# Varying an antibody Fv against a DUF600 family protein

The target is a DUF600 family protein from Gammaproteobacteria.

Target sequence: MENIDTLYLSIARNIINNTSSSWDSAEINAEVFDGTVKLKGGYHCNNIFTTFKFRHFDRKIISDFESIHLITTENLDNNWNRAKFTLEPSGDFNMEFEWDQELADEIERLNNE

Starting Fv: VH: QVQLQESGPGLVKPSETLSLTCTVSGFPVSPFTLHWVRQAPGKGLEWLGVIYVNGLISYNTPFTSRLTISVDTSKNQFSLKLSSVTAADTAVYYCARNESFSIAHWGQGTLVTVSS VL: EIVLTQSPDFQSVTPKEKVTITCRASQSVSEELHWYQQKPDQSPKLLIKHASTSESGIPSRFSGSGSGTDFTLTINSLEAEDAATYYCQQQYSVPLTFGQGTKLEIK

Modelled complex:
Amino acid sequence: MENIDTLYLSIARNIINNTSSSWDSAEINAEVFDGTVKLKGGYHCNNIFTTFKFRHFDRKIISDFESIHLITTENLDNNWNRAKFTLEPSGDFNMEFEWDQELADEIERLNNE
Amino acid sequence: QVQLQESGPGLVKPSETLSLTCTVSGFPVSPFTLHWVRQAPGKGLEWLGVIYVNGLISYNTPFTSRLTISVDTSKNQFSLKLSSVTAADTAVYYCARNESFSIAHWGQGTLVTVSS
Amino acid sequence: EIVLTQSPDFQSVTPKEKVTITCRASQSVSEELHWYQQKPDQSPKLLIKHASTSESGIPSRFSGSGSGTDFTLTINSLEAEDAATYYCQQQYSVPLTFGQGTKLEIK
């Protein structure tokens, strides 16, 4: 079984393949709900932020976030619906999870329409 | 630059709990992926467990019932507790940290001897 | 659990010669295999990460290669300071595992 660091590395490599040759920091913000992964993000280079074109990413990034969600939420006490992955050219990274109640409420409202 | 330092008692009696702390210094840092690794005298390296940047913890299979890894972010410290120790738990214990998805930074190690 | 088997267990080597150490994984670890050097009474030191990438500050005589299940650490023109035990380590899946080690001595 792939460990969670292998999944983080897969995301990091996907980011690096979609940045300029010189960049300072990158981020991906994921919403994960109802079997859906929505991505936003981009990278900074010399104080200029360039958004990612996620159609150019290897599609594995979707299953990476799904697998991370499965691994990290096997216990319901630690559920989340938002994740922020940040990466520096050094390979330093961070992953933060958040439960956004407004997002959860909106999803529930849309499901009852 | 980044320093990892293990600390704790060097001698632990059989059946008691071995307790170690790893202190990270050198700069204020985001949460790290931290590993505990041990090495019995004259033997190879044995991975014990990890705490990931997101707080997820994984233990090596033989240790799942005896090992607890924890973090105190306010003190920039990580801890290891190993219960019900025997002479087989005598080893040098290392804390170590990932960089670029590899275990790159190691503490000096601390010898823990389990003896009556 | 992925078992890593190193070869040889021990080798006595003349300075300036080439040394090759192998590591075989019981199943694929992709490129997530790392090499460490450990001298007596010291912590392990990362030499090669991700099969073939040298860690900063590592002498160029150390190189790594391989992918999947078969990996090699090469020391070109061995120096006396290279006497140590060398470990491979996979970081592809938990539990993370080390090879049994290869001890190099200088003749």

All structures and outcomes here come from a structure prediction model rather than measurement, and real binding may differ. Numbering is sequential along each chain.

In the starting design, heavy-chain F101 nestles against target Y8, L9, A12 and F93. Heavy-chain Y52, V53 and L56 cover target I4, D5 and F93, while heavy-chain N98 hydrogen-bonds to target D5. Light-chain Q91, Y92 and V94 lie along target E2, N3 and T6, and light-chain E32 forms a salt bridge with target R13.

Each step is compared with the reference, the best design so far.

## Step 1: heavy-chain N to D at position 54, N to V at 98 and F to K at 101

If these replacements are introduced, the predicted verdict is impaired binding. The variant cannot be docked with confidence, so only the old contacts offer clues. Valine cannot keep the hydrogen bond to target D5, and lysine brings charge to the hydrophobic patch around target L9. Either could matter. The start remains the reference.

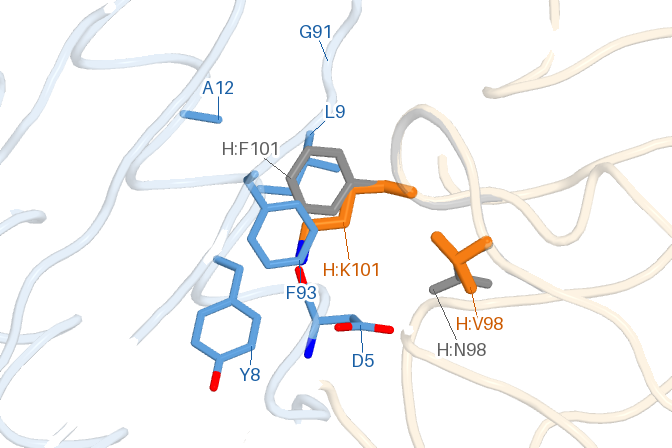
Heavy-chain F to K at 101 and N to V at 98, overlaid on the reference pose near target D5, Y8, L9 and F93, with old side chains gray, new ones orange and target residues blue. Here and below, any dashes link polar atoms that lie close in one sampled model; the text follows the consensus of the predictions, so the two can differ.

## Step 2: heavy-chain S to A at position 100 and F to M at 101, light-chain S to K at 93

This combination leaves the Fv a weaker predicted binder and is dropped. Its placement is uncertain. Alanine lacks the hydroxyl that bonds to the target S90 backbone, and flexible methionine may fill the hydrophobic patch less well than a ring. The light-chain serine only grazes target M1 and N3 in the reference.

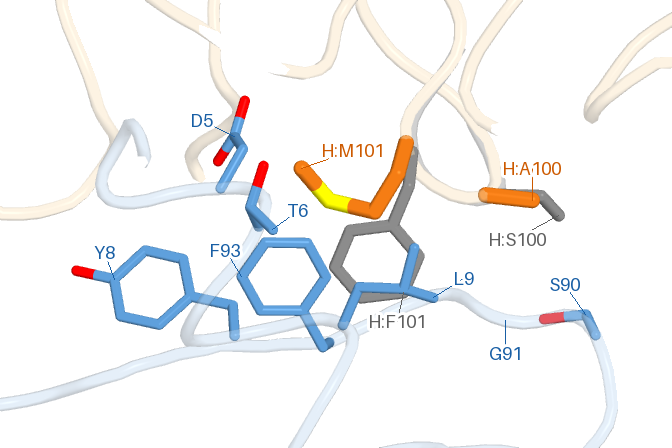
Heavy-chain F to M at 101 and S to A at 100, overlaid on the reference pose near target Y8, L9, S90 and F93.

## Step 3: light-chain V to D at position 94

The prediction flags this replacement as a possible large affinity gain. Valine only rests against target N3, whereas aspartate keeps that contact and adds a hydrogen bond. A short carboxylate plausibly suits this polar neighbor better than a hydrocarbon does. The variant becomes the reference.

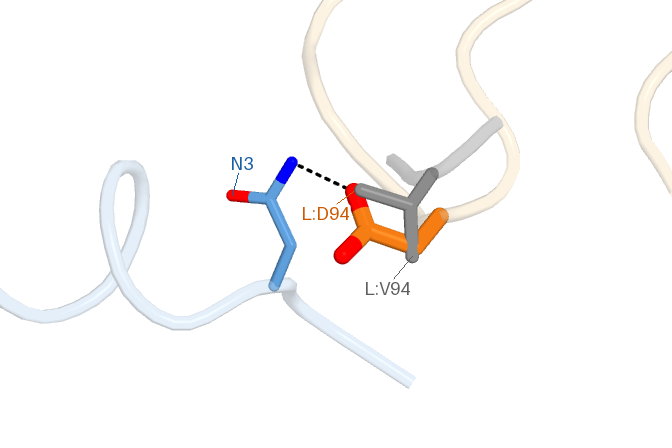
Light-chain V to D at 94, beside target N3.

## Step 4: light-chain E to R at position 32

After this replacement, the Fv is expected to bind far more loosely, so glutamate stays. No reliable pose emerges, but arginine would turn the salt bridge with target R13 into a meeting of two positive charges, a likely source of the loss.

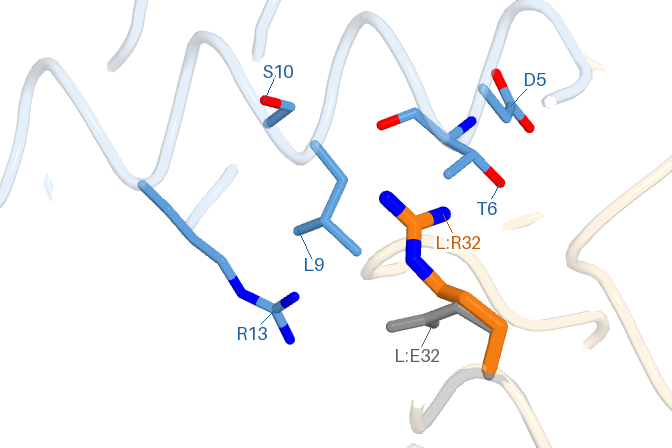
Light-chain E to R at 32, overlaid on the reference pose near target L9, S10 and R13.

## Step 5: light-chain E to W at position 32, Y to T at 92 and D to H at 94

This trio is strongly unfavorable for predicted binding and is discarded. The model cannot settle on a complex. The replacements remove the carboxylates facing target R13 and N3, along with the ring lying on target E2 and T6, so the blame cannot be assigned to one position.

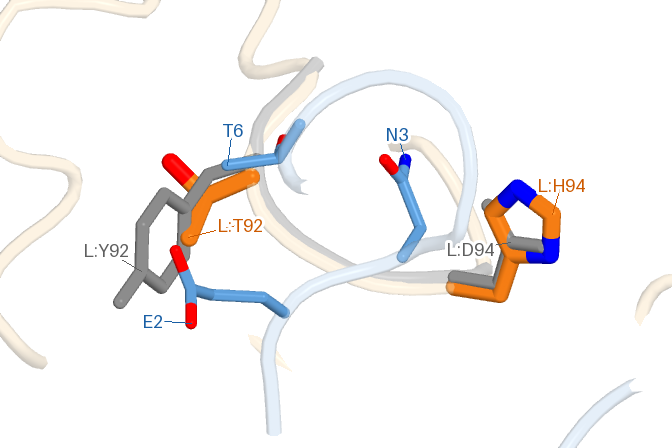
Light-chain Y to T at 92 and D to H at 94, overlaid on the reference pose near target E2, N3 and T6.

## Step 6: heavy-chain S to Y at position 58

If tyrosine is introduced here, predicted binding stays about the same. Neither side chain touches the target consistently. Elsewhere, heavy-chain T33 gains a hydrogen bond to target D5, while heavy-chain N54 loses its bond to target Y8 and its contact with F97. These shifts may offset each other. The reference keeps serine.

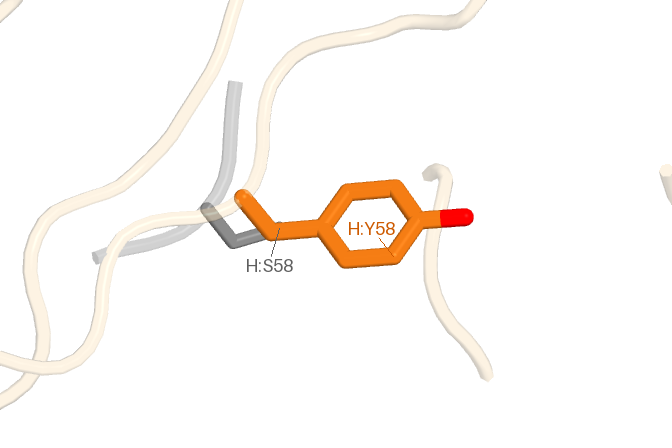
Heavy-chain S to Y at 58, with no target residue near enough to draw.

## Step 7: light-chain D to Q at position 94

Glutamine leaves the Fv a weaker binder in the model. It still touches and hydrogen-bonds to target N3, so that bond alone cannot explain aspartate's advantage. Length or charge may affect how the Fv sits, since heavy-chain V53 loses contact with target F93, as does heavy-chain F101 with target D5. Aspartate stays.

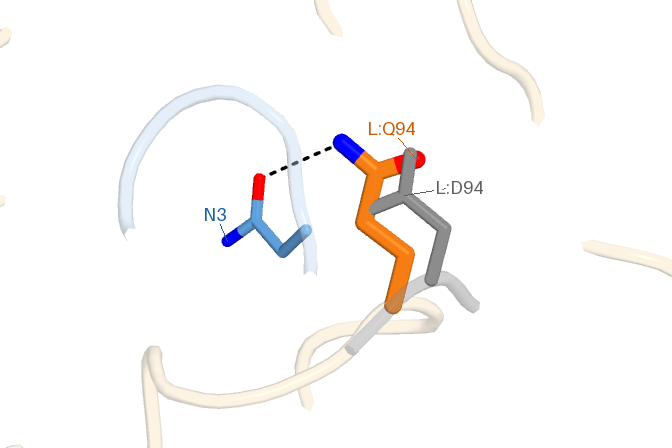
Light-chain D to Q at 94, beside target N3.

## Step 8: light-chain Y to R at position 92

The model flags this replacement as a possible affinity gain. Arginine gives up tyrosine's packing on target T6 but adds a salt bridge to target E2, the probable benefit. The backbone hydrogen bonds to target N3 and T6 survive, and heavy-chain P31 now meets target N94. This variant is the new reference.

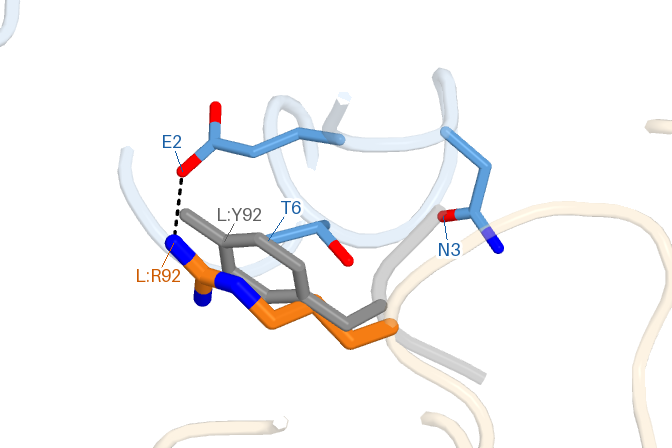
Light-chain Y to R at 92, with target E2, N3 and T6.

## Step 9: heavy-chain L to I at position 56 and E to Q at 99, light-chain R to Y at 92

After these replacements, the Fv is predicted to bind more loosely, and the reference stands. Tyrosine trades the salt bridge with target E2 for packing on T6, undoing step 8, which may explain the decline. Heavy-chain residue 56 also shifts from target I4 to T72, and light-chain Q91 loses its backbone bond to target N3. Heavy-chain residue 99 has no lasting target contact in either form.

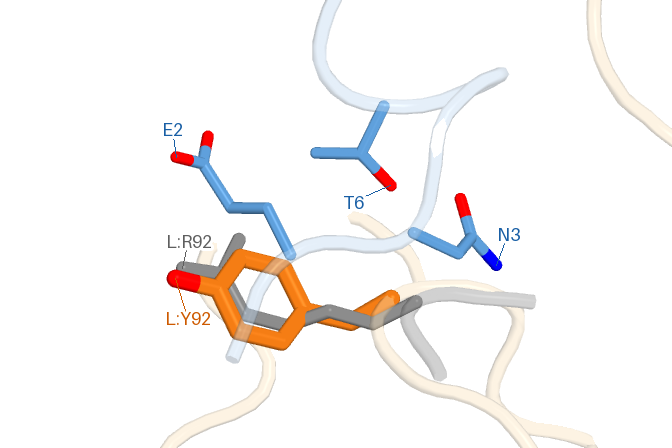
Light-chain R to Y at 92, with target E2, N3 and T6.

## Step 10: heavy-chain N to G at position 54, light-chain S to L at 54 and R to Y at 92

This set is strongly favorable for predicted binding, and all three replacements enter the reference. Glycine surrenders asparagine's hydrogen bond to target Y8 and only brushes F97. Its heavy-chain neighbors engage more, however: the V53 backbone bonds to target Y8, Y52 bonds to target N3, and L56 reaches target I71.

Small, flexible glycine may let this loop settle against the target, though no variant isolates it. The other replacements offer less explanation. Light-chain residue 54 makes no stable target contact before or after, and tyrosine again forfeits the salt bridge to target E2. Light-chain Q91 also loses its bond to target N3.

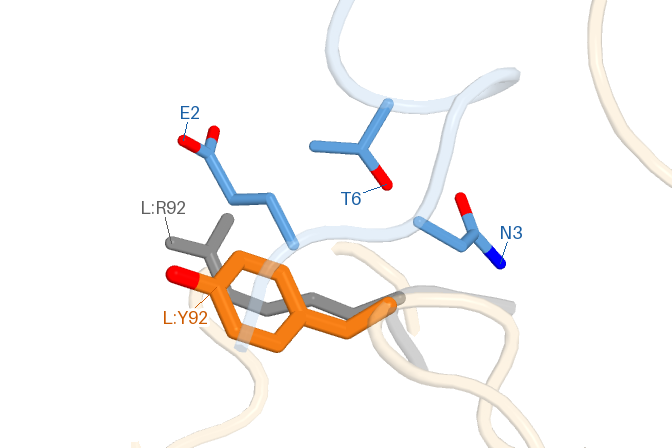
Light-chain R to Y at 92, beside target E2, N3 and T6.

## Step 11: heavy-chain P to K at position 31 and Y to F at 52, light-chain Y to F at 92

If these replacements are made, the computed verdict is severely impaired binding, so none is kept. Lysine loses proline's contact with target N94 and only skims F93. Heavy-chain F52 still lies against the target but has no hydroxyl to bond to its N3, while light-chain F92 preserves tyrosine's contacts. The heavy-chain replacements therefore look more suspect. Light-chain D94 also loses its packing on target N3, although heavy-chain T33 gains a bond to target D5.

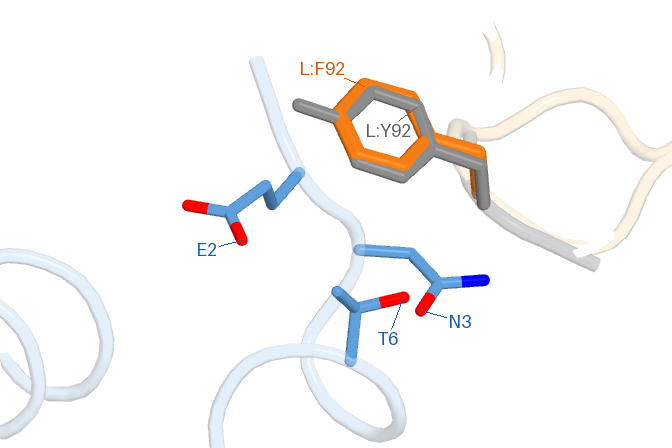
Light-chain Y to F at 92, with target E2, N3 and T6.

## Step 12: heavy-chain Y to R at position 52, L to I at 56 and N to D at 98

These replacements leave the Fv a far weaker predicted binder, and the reference holds. Arginine gains a salt bridge to target D5 but loses the bond to N3 and the packing on I4. Isoleucine exchanges target I71 for T72. Aspartate puts a negative charge beside target D5 where asparagine offers a hydrogen bond, and that repulsion probably contributes.

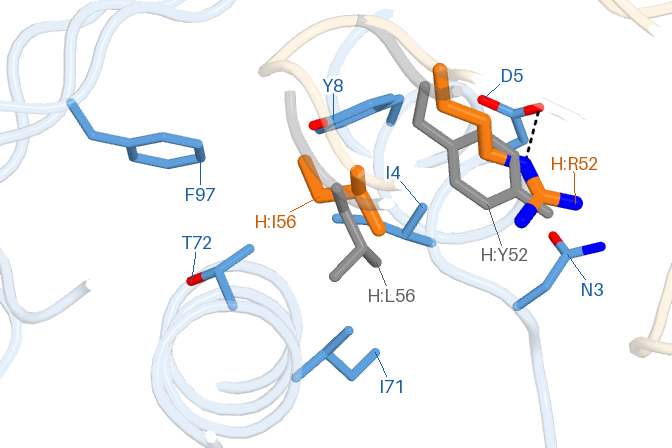
Heavy-chain Y to R at 52 and L to I at 56, with target N3, I4, D5, I71 and T72.

## Step 13: light-chain D to Y at position 94

The prediction flags tyrosine here as a possible large affinity loss. No dependable pose remains to inspect. The ring may be too bulky for the spot where aspartate bonds to target N3, and the negative charge is gone too. Aspartate is retained.

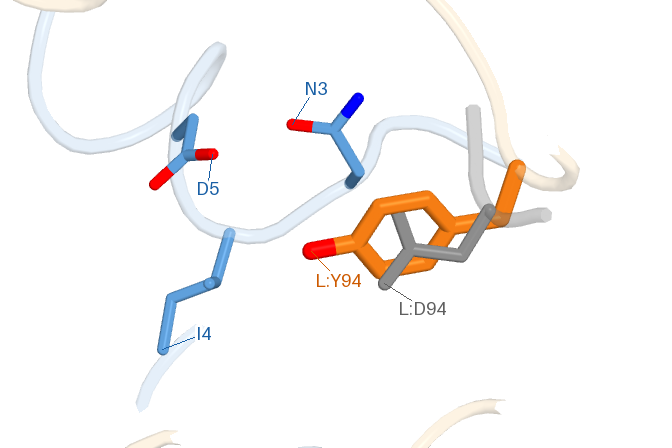
Light-chain D to Y at 94, with target N3, I4 and D5.

## Step 14: heavy-chain T to D at position 33, G to N at 54 and N to S at 98

After these replacements, the Fv is expected to bind much more loosely, and they are set aside. With the pose unresolved, the reasons are tentative. Aspartate could repel target D5, which threonine lightly touches, and serine may be too short to bond to that same residue. Restoring asparagine may undo the loop contacts gained in step 10.

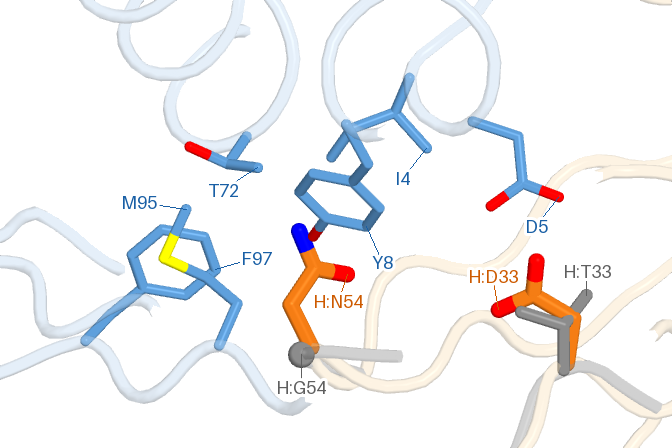
Heavy-chain G to N at 54 and T to D at 33, overlaid on the reference pose near target D5, Y8, M95 and F97.

## Step 15: heavy-chain F to R at position 32, Y to R at 52 and V to S at 53

This combination is unfavorable for modelled binding and is not adopted. New polar contacts do form: serine bonds to target N94 and the M95 backbone, and heavy-chain R52 and R97 make salt bridges with target D5 and D92, respectively. Heavy-chain residue 32 remains peripheral.

The losses may outweigh these gains. Gone are tyrosine's bond to target N3, valine's packing on target N94 and M95, the heavy-chain N98 bond to target D5, and the heavy-chain L56 contact with target I71.

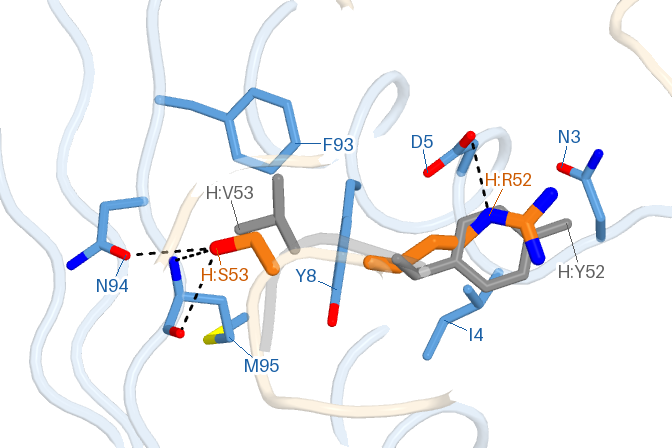
Heavy-chain V to S at 53 and Y to R at 52, with target N3, D5, Y8, N94 and M95.

## The resulting design and what the predictions favor

The best design overall comes from step 10: VH: QVQLQESGPGLVKPSETLSLTCTVSGFPVSPFTLHWVRQAPGKGLEWLGVIYVGGLISYNTPFTSRLTISVDTSKNQFSLKLSSVTAADTAVYYCARNESFSIAHWGQGTLVTVSS VL: EIVLTQSPDFQSVTPKEKVTITCRASQSVSEELHWYQQKPDQSPKLLIKHASTLESGIPSRFSGSGSGTDFTLTINSLEAEDAATYYCQQQYSDPLTFGQGTKLEIK

Its predicted binding is far better than the start's, and its interface is modelled with confidence. It differs by heavy-chain N to G at position 54, light-chain S to L at position 54 and light-chain V to D at position 94.

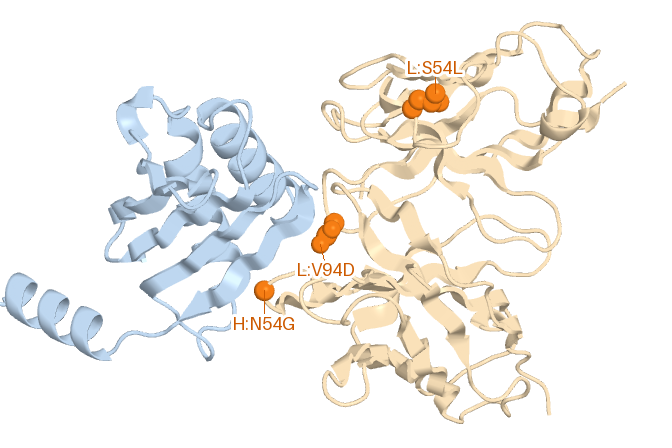
The whole final complex, with the target pale blue, the binder pale orange and side chains that differ from the start as orange spheres.

On the heavy chain, the predictions favor aromatic F101 on the patch around target Y8, L9 and F93, with hydrophobic support from P31, V53 and L56. They also favor neutral hydrogen-bonding side chains at heavy-chain 52 and 98, facing target N3 and D5, and glycine at heavy-chain 54. These preferences all rest on combined replacements.

Single replacements give firmer evidence on the light chain, favoring a short acidic side chain at 94 beside target N3, and glutamate at 32 opposite target R13. Light-chain position 92 bonds through its backbone and accepts tyrosine or arginine. Arginine does better in the direct comparison but is untested alongside heavy-chain G54.

The predictions discourage like charges near target R13 or D5, bulk at light-chain 94, and trading established packing for extra polar contacts.